Interviewer: The target is a DUF6933 domain-containing protein from Gimesia panareensis, with this sequence: MIFRLTHKLNQKLKTGSLDHLALDQNPFADWSCRLFSADRRQYILLSNTCSLYSCVMPGKGNPDAETFVENALDCLRDFTANDAHQWAFRNFIDPDRETVHFSKALNRSVTTSMNQLVECAQDLLIDNRLPPHEVGYRLNEHLLSCIAATKSDGYGTPRDAFQRMVDAKQVELET

The binder is a 65-residue minibinder that starts as: NKSKLDKRADELFRRWKKRNSKKSKKHYRRVRRKFDKFYRQIRKKPKLSDDKMYRDLKRFLAIFR

In silico complex, binder last:
């Protein structure tokens, strides 16, 4: 399992120097993480690196890397359970928790997409007054060009991209 | 076709604003700014139909409901 940290998030978690790891062979076990602020409160965006499937957690209560991993997995468990993806969490996310690596961002495309998601999350937290645990469901409807299903679609959403990952894994297991 | 899509985009925002009438003036300005940015980007996509652009503009606004 790989957690990809921004410089600011790594300073908070104190993991040391970060390597630039290739994408995890299990795409369900690669999560890009970004610290951000809204209304003077800290939050962490957790985005699946392949699909940009996202949830938001409080930044407070994450003093170190071990505590962060526990809190992130609890957030992902609850979020996926309430979004009809409990099967994906149990089978492909949770089992990889036994081996955790920290890394730099995968590439600029992921970083640029997460910048757009953070700007949207800030509006949802500030203007719509959503609690952090509800923000991800709206973010996963966000139109992003890098995850379009086809070139002619122009845009895709993290919800649809993650569902394609789940569907592809179900087909793989049936063959 | 540009003028027709411009009119449809403005109508989408007006309808969204009416359905979301309990929001602040600051909120409407922030959503309008993001909507206009997205509109400028999507209308430059060479192979998207006007109907697809309309559906995507509507989906974009639905995020901020």
């Amino acid at each position: 399992m790989i957690f990809r940290l921004t410089h600011k998030l790594n300073q908070k978690l104190k993991t040391g120097s970060l390597d630039h790891l290739a994408l995890d062979q299990n795409p369900f076990a690669d999560w890009s993480c970004r610290l951000f602020s809204a209304d003077r409160r800290q939050y962490i965006l957790l985005s699946n690196t392949c699909s940009l499937y996202s949830c938001v957690m409080p930044g407070k209560g994450n003093p170190d890397a071990e505590t962060f991993v526990e809190n992130a997995l609890d957030c992902l468990r609850d979020f996926t359970a309430n979004d009809a993806h409990q099967w994906a969490f149990r089978n492909f996310i949770d089992p990889d928790r036994e081996t955790v690596h920290f890394s730099k961002a995968l590439n600029r495309s992921v970083t640029t997409s997460m910048n757009q998601l953070v700007e949207c999350a800030q509006d949802l937290l500030i203007d719509n007054r959503l609690p952090p645990h509800e923000v991800g469901y709206r973010l996963n409807e966000h139109l992003l060009s890098c995850i379009a299903a086809t070139k002619s679609d122009g845009y895709g959403t993290p919800r649809d991209a993650f569902q394609r990952m789940v569907d592809a894994k179900q087909v793989e297991l049936e063959t | 076709n540009k003028s027709k899509l411009d009119k449809r985009a403005d109508e989408l925002f007006r309808r969204w604003k009416k359905r979301n009438s309990k929001k602040s003036k600051k909120h409407y300005r922030r959503v309008r700014r993001k909507f206009d940015k997205f509109y400028r980007q999507i209308r430059k996509k060479p192979k998207l139909s006007d109907d697809k652009m309309y559906r995507d503009l509507k989906r974009f606004l639905a995020i901020f409901r």

Where does it sit?

Designer: Against an acidic helix bearing Glu119, Cys120, Asp123 and Asp127, and a neighbouring surface that includes Arg138, His142, Leu143 and Tyr155. Residues numbered above 100 here are the target's; the rest are the binder's. All structures and binding effects are computed, not measured. Each variant is compared with the parent sequence, meaning the best design so far.

Interviewer: Is the K34I variant a stronger or weaker binder than the parent sequence?

Designer: Weaker, by prediction. Lys34, in binder helix 2, lies against target Glu119 and forms a salt bridge with Asp123. Isoleucine keeps Glu119 and reaches Cys120, but apparently fits too poorly to repay the lost charge pair.

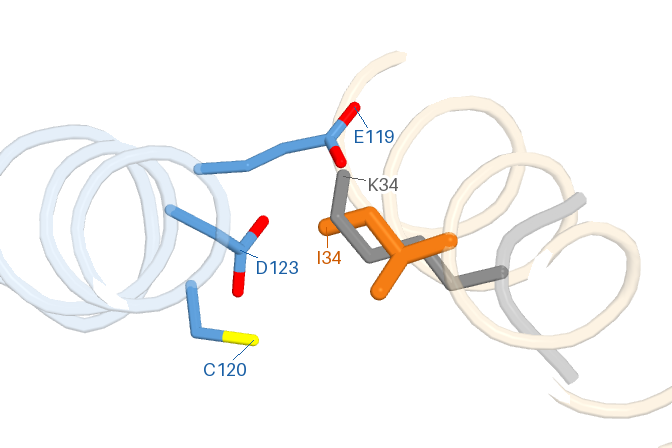
K34I beside target Glu119, Cys120 and Asp123, with the old side chain gray, the new one orange and target residues blue. These views use one predicted model apiece and draw its polar contacts as dashes; the text counts only contacts that most of the models share.

Interviewer: D56K: good or bad for binding?

Designer: Bad; predicted binding drops sharply. Asp56, in binder helix 3, rests against target Leu143. With lysine, the binder cannot be placed reliably, so there are no new contacts to interpret.

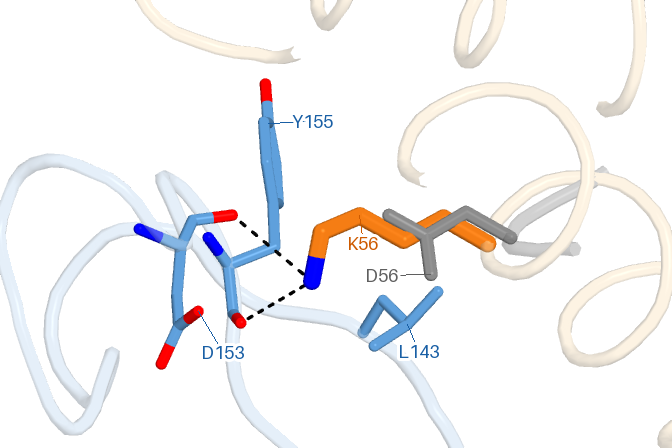
D56K with target Leu143, Asp153 and Tyr155.

Interviewer: Would you expect R65Q to destabilise the complex?

Designer: Yes, that is the prediction. The binder's last residue keeps its backbone hydrogen bonds to target Asn128 and Arg138. Glutamine removes a positive charge near Arg138 but also stops packing against it, which may matter more.

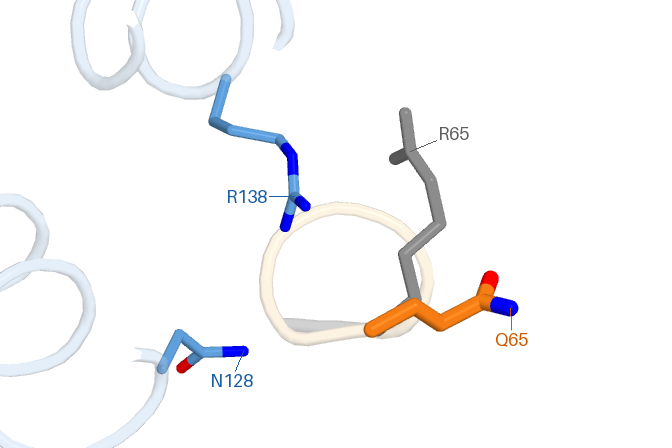
R65Q with target Asn128 and Arg138.

Interviewer: Would D56Q count as an affinity-maturing substitution?

Designer: No, it greatly erodes predicted affinity. Glutamine keeps target Leu143, adds Tyr155 and hydrogen-bonds to the backbone of Asp153. These apparent gains leave the decline unexplained.

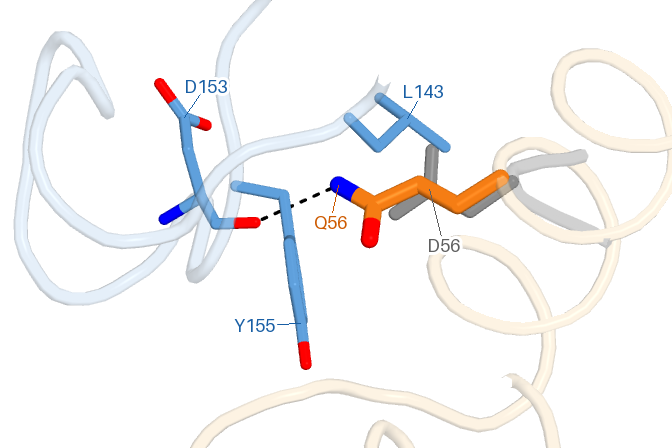
D56Q near target Leu143, Asp153 and Tyr155.

Interviewer: Does L48T make a stronger or weaker binder?

Designer: A far weaker one, as modelled. Leu48, in the binder loop between helices 2 and 3, leans on target Asp153 and Tyr155. The shorter, more polar threonine holds no lasting contact, suggesting that leucine's nonpolar reach matters.

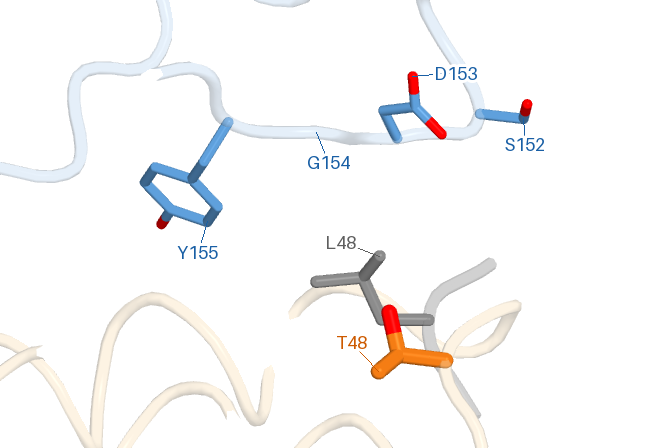
L48T with target Ser152, Asp153, Gly154 and Tyr155.

Interviewer: Is I63L good or bad for binding?

Designer: Bad; computed binding drops. Ile63, in binder helix 3, nestles against target Arg138, Glu141 and His142, with a backbone hydrogen bond to Arg138. Leucine retains all that and adds Cys120, while binder Arg59 loses its salt bridge to Asp160. Isoleucine's shape may simply fit better.

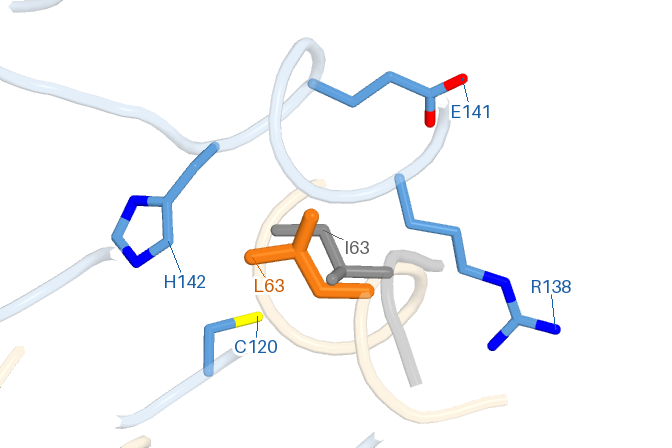
I63L with target Cys120, Arg138, Glu141 and His142.

Interviewer: Would I63A destabilise the complex?

Designer: Yes, severely, according to the prediction. Alanine keeps the backbone bond and touches target His142, but gives up the packing against Arg138 and Glu141. A lone methyl group seems too small for this space.

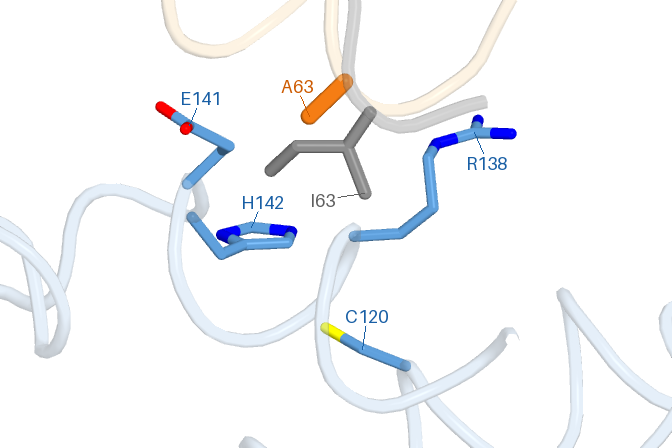
I63A near target Cys120, Arg138, Glu141 and His142.

Interviewer: Does K45F mature affinity?

Designer: No, predicted affinity falls. Lys45, in the binder loop, lies against target Tyr155. Phenylalanine keeps that contact and adds Gly154, while binder Arg59 loses touch with Leu143. Pairing aromatic rings is evidently no guarantee of a gain.

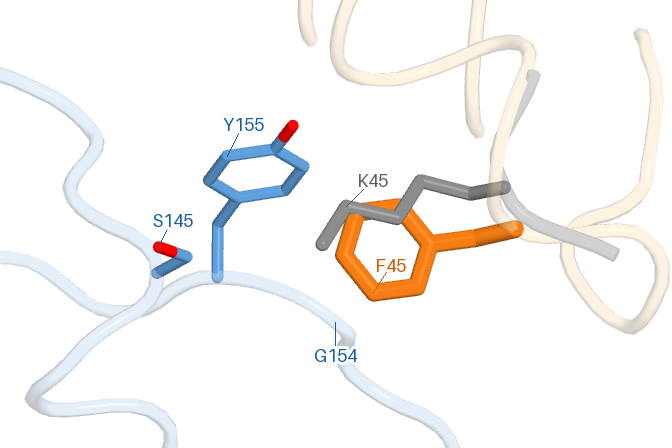
K45F with target Ser145, Gly154 and Tyr155.

Interviewer: Is the F60G variant stronger or weaker?

Designer: Much weaker, by prediction. Binder Phe60 only grazes target Leu143, yet glycine leaves no dependable bound arrangement. Removing the ring and loosening the backbone may undermine helix 3 or the binder's own core.

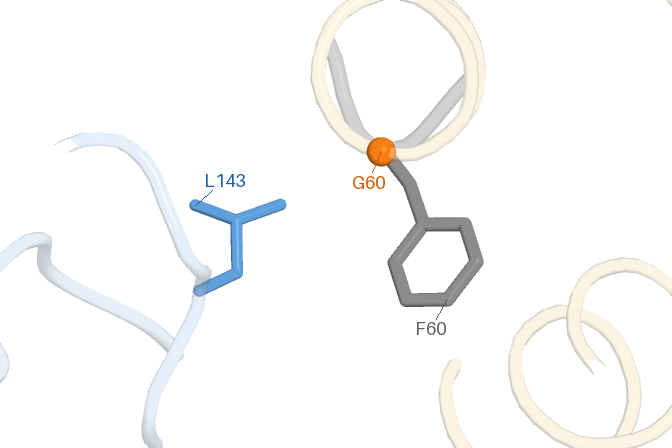
F60G beside target Leu143.

Interviewer: Does K45R help or hurt binding?

Designer: It hurts predicted binding. Arginine preserves lysine's charge and its contact with target Tyr155, and adds a hydrogen bond to Ser145. The contacts don't reveal why lysine does better.

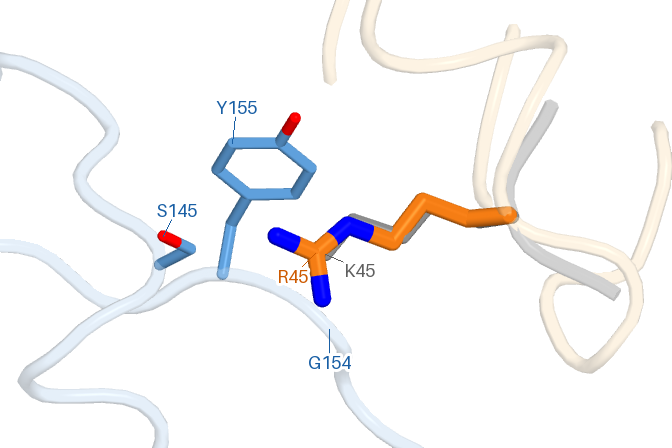
K45R near target Ser145, Gly154 and Tyr155.

Interviewer: Would you expect R30S to destabilise the complex?

Designer: No, modelled stability stays about the same. Arg30, in binder helix 2, forms a salt bridge with target Asp127. Serine instead hydrogen-bonds to Asp123, and binder His27 gains a hydrogen bond to Asp127, plausibly compensating. The starting design remains the parent sequence.

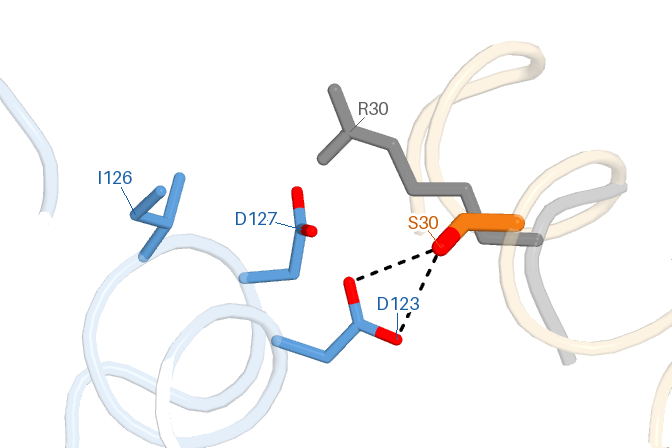
R30S with target Asp123, Ile126 and Asp127.

Interviewer: Would F64L be an affinity-maturing substitution?

Designer: No, computed affinity falls steeply. Phe64, at the end of binder helix 3, sits against target Cys120, and its backbone hydrogen-bonds to Asn128. Leucine yields no trustworthy placement, suggesting that hydrophobicity without the ring's size and shape is insufficient.

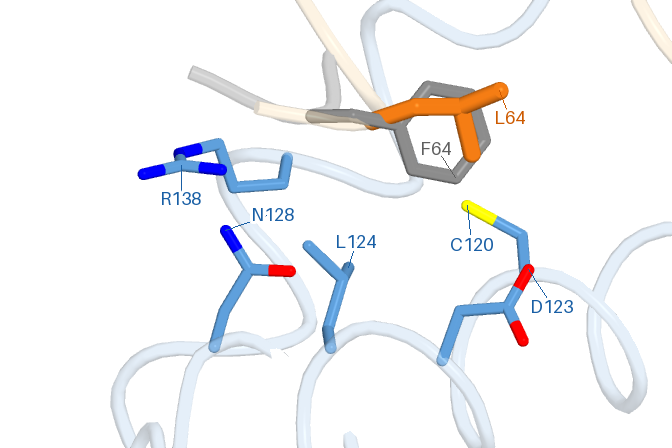
F64L with target Cys120, Asp123, Leu124, Asn128 and Arg138.

Interviewer: Is K34L stronger or weaker than the parent sequence?

Designer: Stronger, by prediction, and it is carried forward. Leucine gives up lysine's salt bridge with target Asp123 and settles against Glu119 and Cys120. Binder Lys23 and His27 gain hydrogen bonds to Asn128 and Asp123, respectively. Isoleucine makes nearly the same contacts, so the difference may lie in leucine's shape or its greater preference for helices.

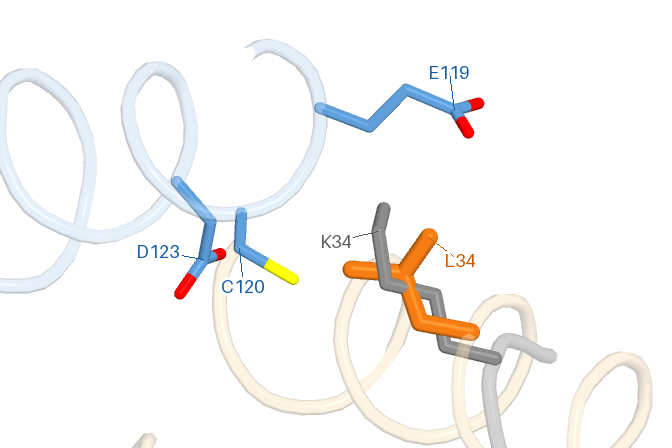
K34L with target Glu119, Cys120 and Asp123.

Interviewer: With Leu34 in place, is F64K good or bad for binding?

Designer: Very bad, as computed. Binder Phe64 now presses against target Cys120 and Asp123. Lysine could in principle pair with that aspartate, but no convincing complex emerges, again pointing to a need for the ring.

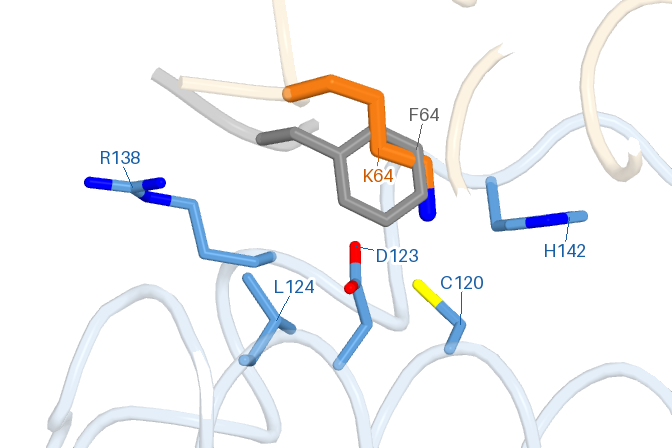
F64K near target Cys120, Asp123, Leu124, Arg138 and His142.

Interviewer: Would L34T destabilise the complex?

Designer: Yes, a large loss of stability is predicted. Threonine loses leucine's packing against target Glu119 and Cys120 and merely brushes Asp123. The hydrogen bonds from binder Lys23 and His27 also disappear. Like isoleucine, threonine branches close to the backbone, which may suit this helical position poorly.

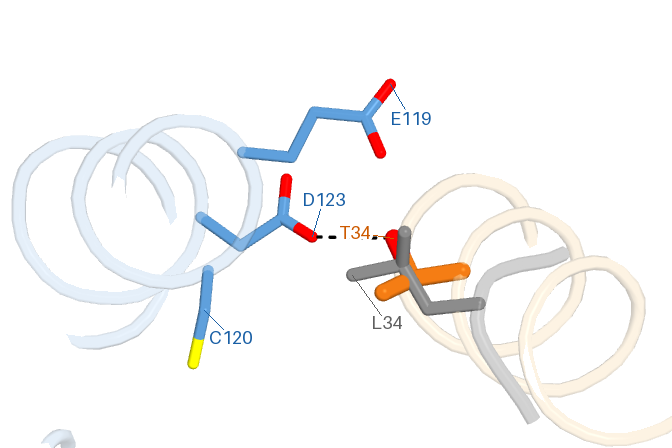
L34T near target Glu119, Cys120 and Asp123.

Interviewer: Does D56Y mature affinity?

Designer: Yes, predicted affinity rises, and it joins K34L in the parent sequence. Where aspartate touches only target Leu143, tyrosine also meets Tyr155 and hydrogen-bonds to the backbone of Asp153. Binder Lys52 gains a salt bridge with Asp153, and binder Phe60 reaches His142. Glutamine at position 56 has the same partners as tyrosine, so the benefit may come from how the broad, rigid ring covers them.

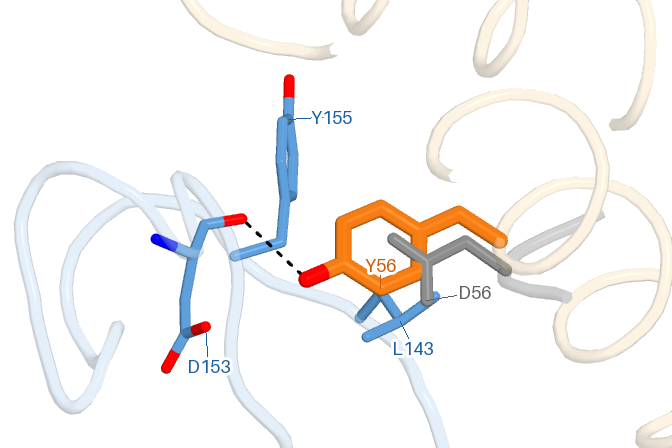
D56Y beside target Leu143, Asp153 and Tyr155.

Interviewer: Does R30L make that parent sequence stronger or weaker?

Designer: Far weaker, as modelled. Binder Arg30 now forms salt bridges with target Asp123 and Asp127, and leucine scarcely reaches either. This acidic patch seems to want a polar partner. That fits serine being tolerated, although in a different parent sequence.

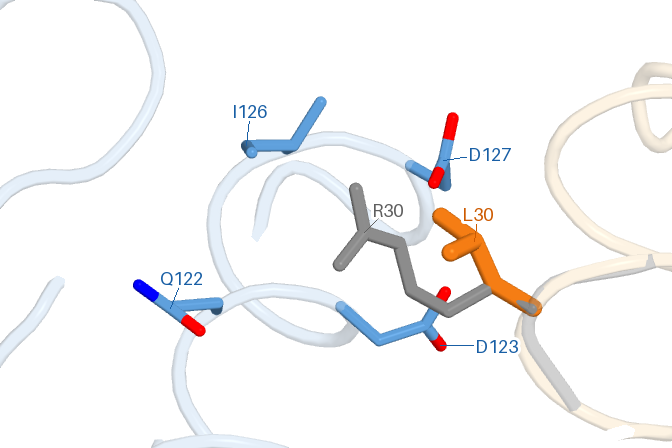
R30L with target Gln122, Asp123, Ile126 and Asp127.

Interviewer: F38V: good or bad for binding?

Designer: Bad; expected binding drops greatly. Phe38, in binder helix 2, spans target Leu143 and Tyr155. Valine loses both and only skims His142, probably because it is too short to cover that hydrophobic surface.

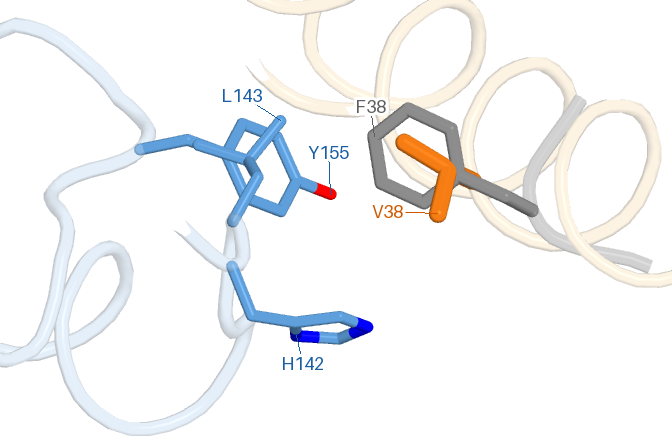
F38V with target His142, Leu143 and Tyr155.

Interviewer: Which design comes out best overall?

Designer: K34L/D56Y, which has a confidently modelled interface and is predicted to bind far better than the start. Its sequence is: NKSKLDKRADELFRRWKKRNSKKSKKHYRRVRRLFDKFYRQIRKKPKLSDDKMYRYLKRFLAIFR

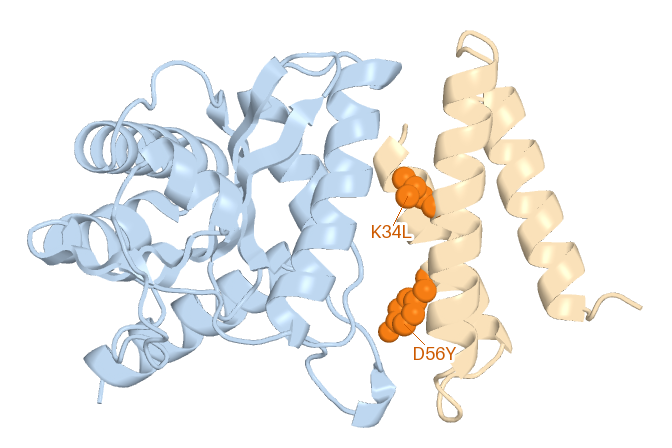
The whole final complex, with the target pale blue, the binder pale orange and the K34L/D56Y side chains as orange spheres.

Interviewer: So what does this target want from a binder?

Designer: The predictions favor large nonpolar surfaces around target Leu143 and Tyr155, supplied by binder Phe38, Leu48 and Tyr56. At target Cys120 they favor Leu34 and the ring of Phe64, and around His142 they favor Ile63 and Phe60, which may also support the binder's fold. Target Asp123 and Asp127 appear best served by polar partners such as binder His27 and Arg30. Lys45 and Arg65 do better than the replacements tried.

They argue against shrinking the packing side chains, putting isoleucine or threonine at binder position 34, lysine or glutamine at 56, or leucine at 30. An added contact alone is a poor guide, because side chains with the same partners can move predicted binding in opposite directions.